# Reading a Nanobody Interface on an Rrf2 Family Regulator: Worked Problems

## The surface and the starting point

The surface that the binder covers is mostly helical. Greasy side chains make up much of it, with a few charged and polar ones among them. It belongs to an Rrf2 family transcriptional regulator from Gammaproteobacteria bacterium RBG_16_57_12, and proteins of this family bind DNA to control genes. The binder is a nanobody, a single antibody domain that usually meets its target through three variable loops: CDR1, CDR2 and CDR3.

Every structure and outcome below is computed: a structure prediction model's interface score, not a laboratory assay, decides how each design ranks. Whether any of these designs really binds is unknown.

Target sequence: MISQTGKHALHVLGYLAENPDKCISGQDIAKAIDVPANYLGKILNQLAKHGFVDSRKGWGGGFTIMESAMHRPISEVLDMIQGPTATQKKECAFGLGECNDDQPCPLHVFYKPVRALYEDMLKNVTIGQLSLKRK

Starting nanobody sequence: QVQLQESGGGLVQAGGSLRLSCAGSGRISVGTIMAWFRQAPGKEREFVSSISWSGGKTVYRDSVKGRFTIARDNAANAVYLQMNSLKPEDTAVYYCAAFDVLEDELYWGQGTQVTVSS

Numbers run sequentially along each chain, not by an antibody numbering scheme. On the target, one long stretch of the surface runs from P106 to V125, K7, L10 and H11 lie on another helix, and L130 and K133 sit near the end of the chain. The starting nanobody has no reliable predicted placement here. It is the first incumbent, and each step is compared with the incumbent of the moment.

## The CDR2 loop

Step 1. Problem: In the binder's CDR2, G55->N gives a bare glycine position a short polar amide. What happens to the ranking?

Solution: The design ranks far higher, and N55 is carried forward. The model now finds a dependable placement, in which N55 hydrogen-bonds to the target's D120. An amide can pair with an acid, whereas glycine has no side chain to offer, which probably contributes.

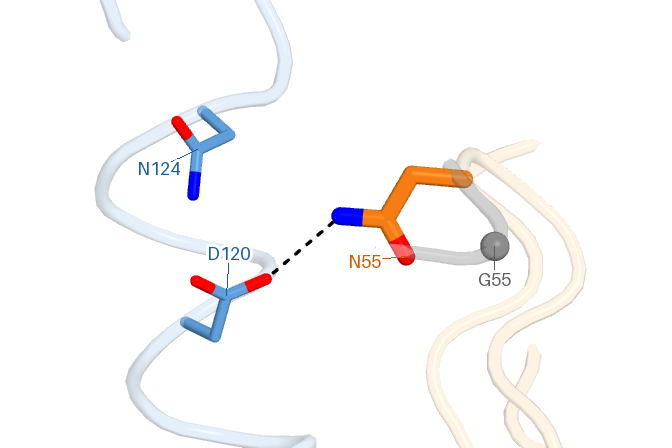
Close-up of G55->N, with the old side chain in gray, the new one in orange and the target's D120 and N124 in blue. Each close-up shows one of several predicted models, with close polar atoms joined by dashes; the text counts only contacts that most of the models share.

Step 2. Problem: Next door in CDR2, S54->A removes a small hydroxyl. Does the loop miss it?

Solution: Predicted affinity falls, so S54 stays. The serine only grazes the target's M121 and V125, and the alanine still grazes V125. So small a difference in contacts does not really explain the result.

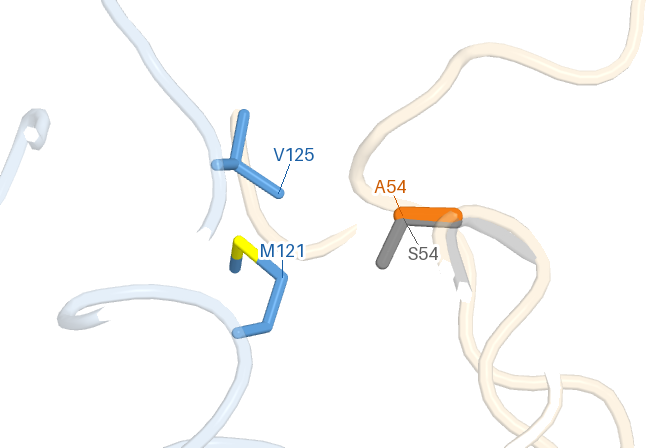
The S54->A change, drawn with M121 and V125 of the target.

## CDR1 and its neighbours

Step 3. Problem: I33->L, in the binder's CDR1, exchanges two greasy side chains of equal size but different branching. Are they interchangeable?

Solution: Predicted binding is far weaker, and I33 stays. The isoleucine rests against the target's V114, L117 and Y118; with leucine the model loses its reliable placement. The shape of the side chain may matter here, but with no trustworthy pose the contacts cannot show why.

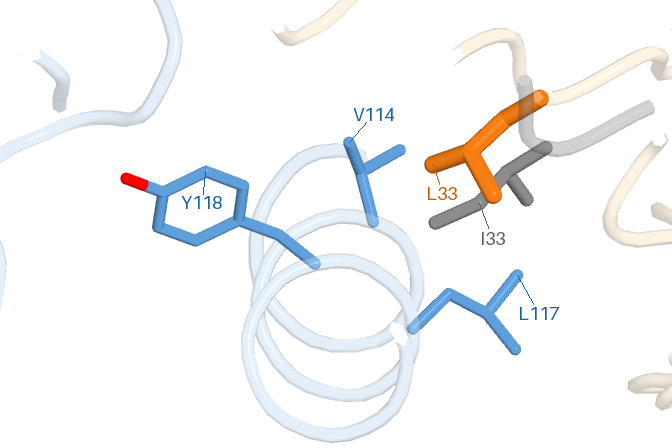
I33->L in close-up, beside target residues V114, L117 and Y118.

Step 4. Problem: Four changes arrive together: G31->N in CDR1, I51->N and V59->Y in CDR2, and D104->Y in CDR3. What is their joint effect?

Solution: The combination is predicted to bind much more weakly, and none of it is kept. In the incumbent, G31 lightly touches the target's M121, I51 lightly touches L117, V59 lies against L117, and D104 forms a salt bridge with K7. The new design has no reliable placement. Replacing D104 removes the negative charge that faces K7, a plausible cost, but the step cannot separate the four changes.

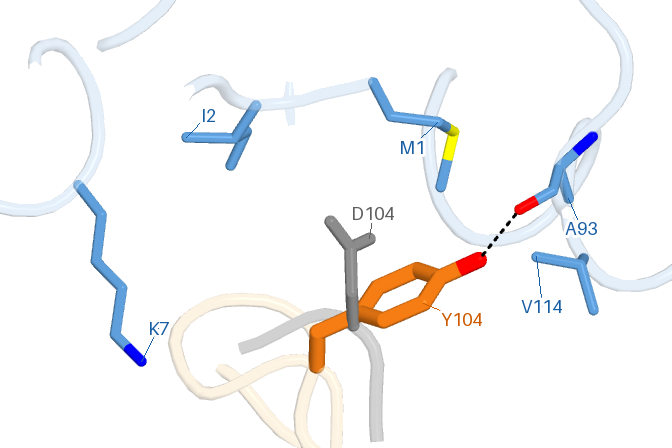
Close-up of D104->Y, with the target's M1, I2, K7, A93 and V114.

Step 5. Problem: G31->L puts a greasy side chain where CDR1 has none. How does the design fare?

Solution: This change is expected to enhance affinity, and L31 joins the incumbent. G31 merely brushes the target's M121, while L31 nestles among I74, M121, V125 and L130. A greasy side chain among greasy neighbours is the likely benefit. Elsewhere, the binder's L102 now meets K7 and L10 and V59 meets P113, while W108 loses F110.

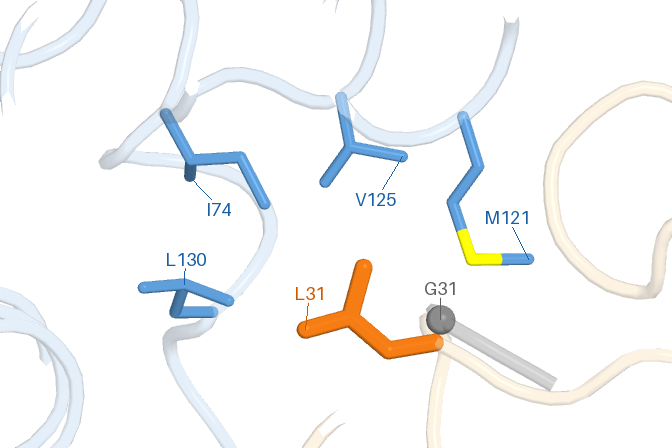
G31->L, shown with I74, M121, V125 and L130 of the target.

## All three loops together

Step 6. Problem: R27->L in CDR1, S54->P and N55->D in CDR2, and L106->Y in CDR3 are made at once. Does the set help?

Solution: The design ranks lower, and all four changes are dropped. R27 loses its light touch on the target's R134 and K135, and L106 gives up F110. P54 gains firmer contact with M121 and V125, but D55 loses the hydrogen bond to D120 and only brushes N124. An acid near D120 is probably less welcome than an amide. The whole pose also shifts, so no single change can be blamed.

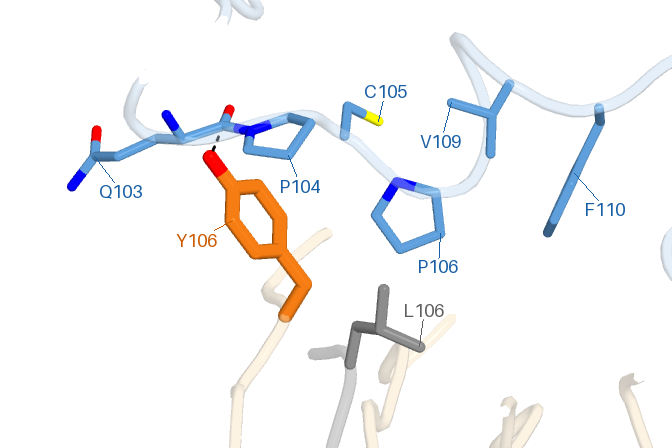
L106->Y in close-up, with target residues Q103, P104, C105, P106, V109 and F110.

Step 7. Problem: I33->Y in CDR1, S50->Y in CDR2, and V101->S and D104->G in CDR3 come as a group. What follows?

Solution: Predicted affinity drops steeply, and the incumbent stands. Before the step, I33 sits against the target's V114, L117 and Y118, V101 against Y118 and M121, and D104 against M1 while paired with K7; S50 makes only slight contact. Afterwards there is no reliable placement. Losing both a greasy side chain at 101 and a charge at 104 plausibly hurts, though the shares are unknown.

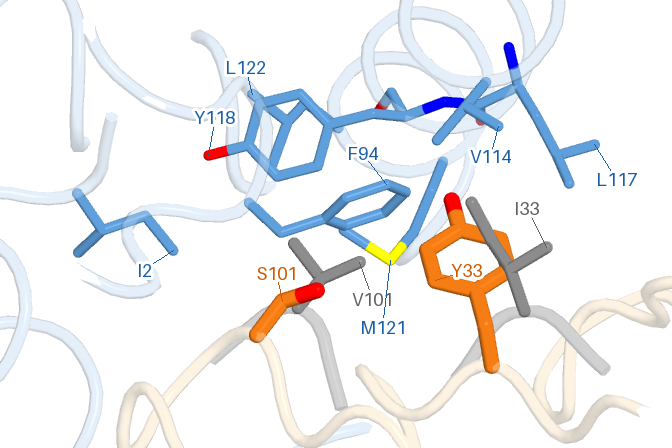
I33->Y and V101->S, drawn with I2, F94, V114, L117, Y118, M121 and L122 of the target.

Step 8. Problem: Consider V30->L in CDR1, S52->D and K57->N in CDR2, and D104->Y in CDR3, again made together. Is the result stronger or weaker?

Solution: Predicted binding is much weaker, and nothing is carried forward. K57 trades its salt bridge with the target's D120 for a hydrogen bond, while D52 brings a second negative charge close to that same acid. Y104 gives up the salt bridge with K7, though it gains F94 and a side-chain hydrogen bond to the backbone of I2. L30 still meets Q129. The less favourable charges offer a likely reason for the group's fall, not a verdict on any one member.

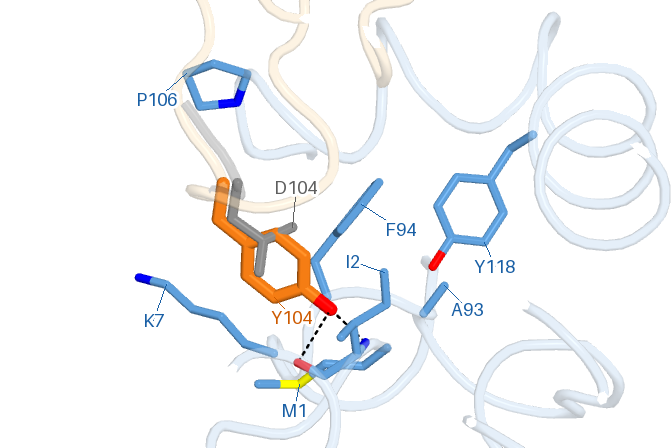
Close-up of D104->Y beside the target's M1, I2, K7, A93, F94, P106 and Y118.

Step 9. Problem: L31->F in CDR1, V59->G in CDR2, and D104->N and L106->E in CDR3 form the next set. Where does it rank?

Solution: It ranks far lower, and the incumbent is unchanged. F31 keeps the neighbours of L31: I74, M121, V125 and L130. The visible losses lie elsewhere. G59 only skims P113 and no longer reaches L117, N104 lacks the salt bridge with K7, and E106 leaves F110. Trading greasy contacts and a charge pair for little in return probably costs the design, but the changes are not separated.

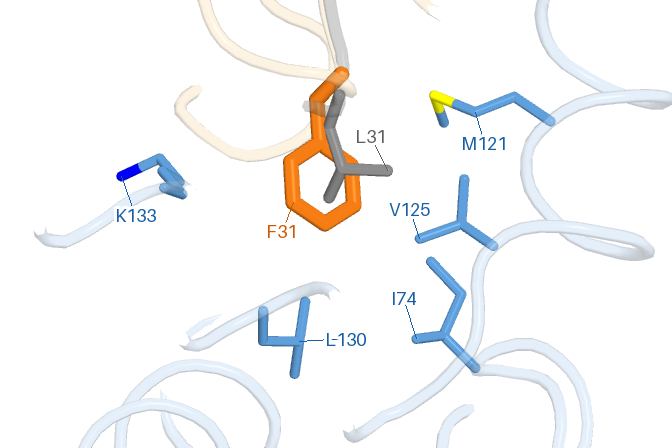
L31->F, with target residues I74, M121, V125, L130 and K133.

Step 10. Problem: T32->Y in CDR1, S50->A and K57->R in CDR2, and F99->L in CDR3 are combined. What does the model make of them?

Solution: The set is predicted to bind more tightly, and all four changes enter the incumbent. R57 preserves the salt bridge with the target's D120, as expected when one positive side chain replaces another. Y32 and A50 touch the target as lightly as their predecessors. L99 keeps F110 and gains Y111, but loses P106, L107 and Y118. These contacts do not explain the improvement, nor which change brings it.

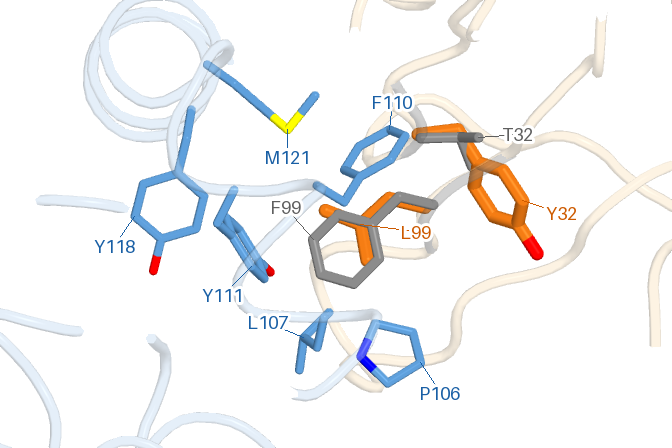
F99->L and T32->Y, shown with P106, L107, F110, Y111, Y118 and M121 of the target.

## CDR3 and the middle of the interface

Step 11. Problem: L106->Q, alone in CDR3, turns a greasy side chain into a polar one of similar length. Does it matter?

Solution: Predicted affinity is about the same, and L106 stays. The leucine lies against the target's L107 and F110; the glutamine moves to F94 instead. That replacement contact may offset the loss.

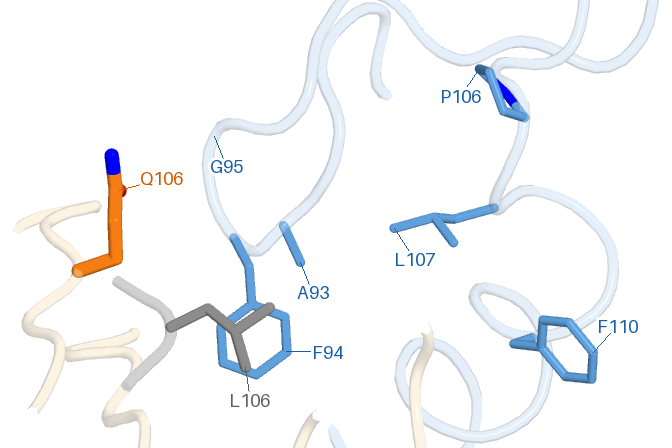
L106->Q in close-up, with the target's A93, F94, G95, P106, L107 and F110.

Step 12. Problem: I33->Y, in CDR1, is now made on its own. Can this position hold an aromatic ring with a hydroxyl?

Solution: The change is expected to reduce affinity greatly, so I33 remains. Yet Y33 keeps nearly all the isoleucine's neighbours, including F110, V114, L117 and M121, and its side chain adds hydrogen bonds to the backbone of L117 and Y118. The binder's F47 does lose V114. Extra bulk may be poorly tolerated, but the contacts do not account for so large a fall.

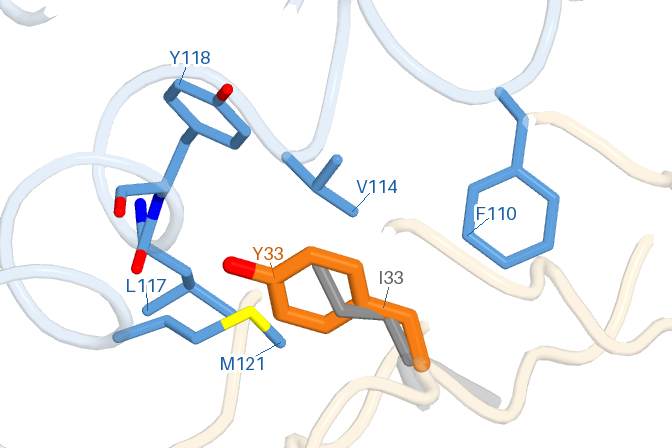
Close-up of I33->Y and the surrounding target residues F110, V114, L117, Y118 and M121.

Step 13. Problem: Y32->R in CDR1, A50->V in CDR2, and L102->W and E103->P in CDR3 are made together. How does the group do?

Solution: Predicted binding weakens sharply, and the incumbent holds. W102 keeps the target's L10 and H11 and reaches G14, L130 and L132, but loses K7. P103 loses the hydrogen bond that E103 makes to H11; proline's side chain cannot form one. The pose shifts as well, and I33, A35 and F37 lose contacts with V114 or F110. The blame stays shared.

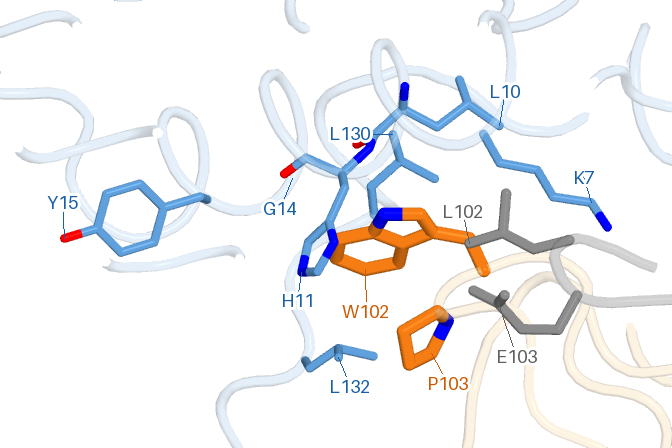
L102->W and E103->P, drawn with K7, L10, H11, G14, Y15, L130 and L132 of the target.

Step 14. Problem: D104->Q, in CDR3, swaps an acid for a longer, neutral amide. Is the charge needed?

Solution: The ranking hardly moves, and D104 is retained. The aspartate's salt bridge with the target's K7 and hydrogen bond to Y111 both go, while Q104's side chain hydrogen-bonds to the backbone of I2. One polar contact may stand in for the others.

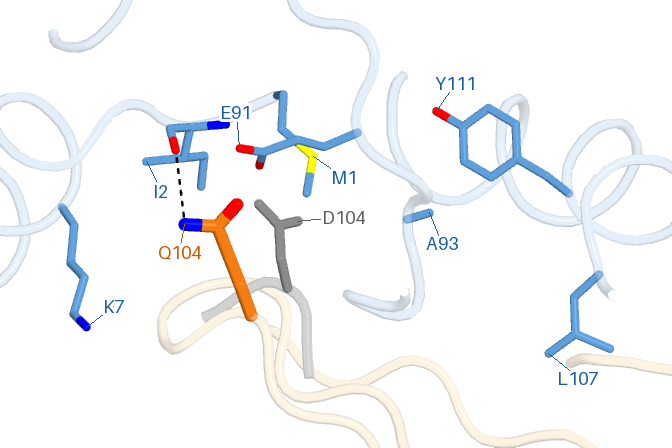
D104->Q, with target residues M1, I2, K7, E91, A93, L107 and Y111.

Step 15. Problem: L102->F, also in CDR3, replaces a branched greasy side chain with a flat aromatic one. Is bigger better?

Solution: The variant is predicted to bind more weakly, and L102 stays. F102 keeps the target's K7, L10 and H11, adds K133, and gains a hydrogen bond from its own backbone to K7. However, the neighbouring E103 loses its hydrogen bond to H11. The larger ring may disturb that neighbour.

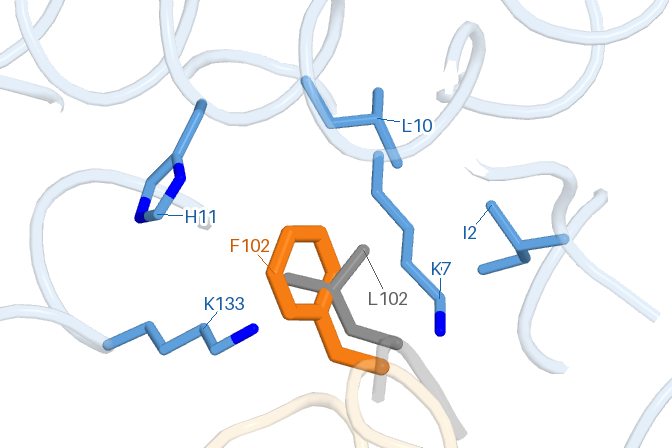
Close-up of L102->F, with the target's I2, K7, L10, H11 and K133.

Step 16. Problem: R27->T in CDR1 is joined by L99->N, L102->R and L106->V in CDR3. What is the outcome?

Solution: The design ranks far lower, and none of the set is adopted. T27 loses K135, N99 leaves F110 and Y111, and R102 keeps H11 but gives up K7 and L10. V106 moves from L107 and F110 to F94, and the pose shifts. Placing a positive charge at 102, near K7, is a likely handicap, though the loss belongs to the group.

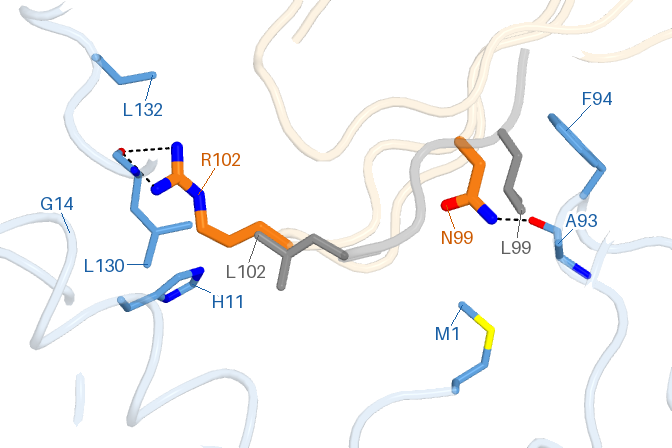
L102->R and L99->N, shown with M1, H11, G14, A93, F94, L130 and L132 of the target.

## The whole interface

The best design overall is the incumbent left by step 10. It carries G31->L, T32->Y, S50->A, G55->N, K57->R and F99->L, and it ranks far above the start, with a confident predicted interface.

Final nanobody sequence: QVQLQESGGGLVQAGGSLRLSCAGSGRISVLYIMAWFRQAPGKEREFVSAISWSNGRTVYRDSVKGRFTIARDNAANAVYLQMNSLKPEDTAVYYCAALDVLEDELYWGQGTQVTVSS

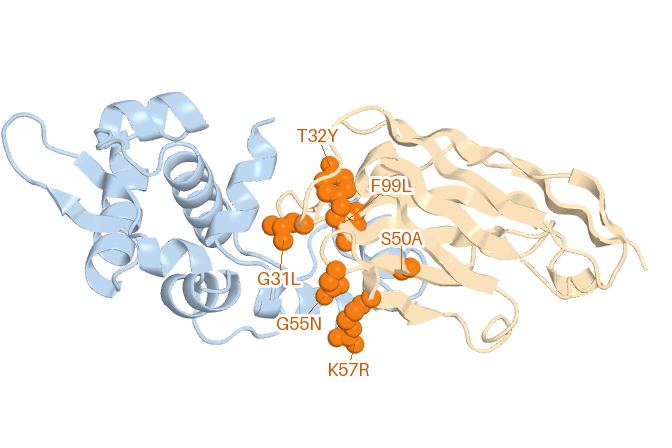
The whole final complex, with the target in pale blue, the binder in pale orange and the side chains that differ from the start as orange spheres.

## What this target wants from a binder

The predictions favor a greasy centre. Position 33 is the strictest: isoleucine meets F110, V114, L117, Y118 and M121, and both leucine and tyrosine fall far behind when tested alone. Leucine at 31 suits the pocket formed by I74, M121, V125 and L130, and clearly improves on glycine; phenylalanine reaches the same residues but is seen only within a losing group. Leucine at 102 suits K7, L10 and H11 better than phenylalanine does, while tryptophan and arginine appear only in losing groups. Valines at 59 and 101 also make greasy contacts, though no step isolates them.

Around the centre, polarity and charge matter. Asparagine at 55 has the clearest support, through D120. A positive side chain at 57 can pair with that same acid, so extra negative charge nearby looks risky. Serine at 54 is favored over alanine for reasons the contacts leave open, and glutamate at 103 is worth keeping for its bond to H11, though that advice is tentative.

Some positions are more forgiving. Glutamine does about as well as aspartate at 104 or leucine at 106, so neither the salt bridge with K7 nor the contact with F110 from 106 seems essential alone. The predictions advise against disturbing I33, enlarging L102, or changing several contact positions at once, which often costs the pose and hides the cause.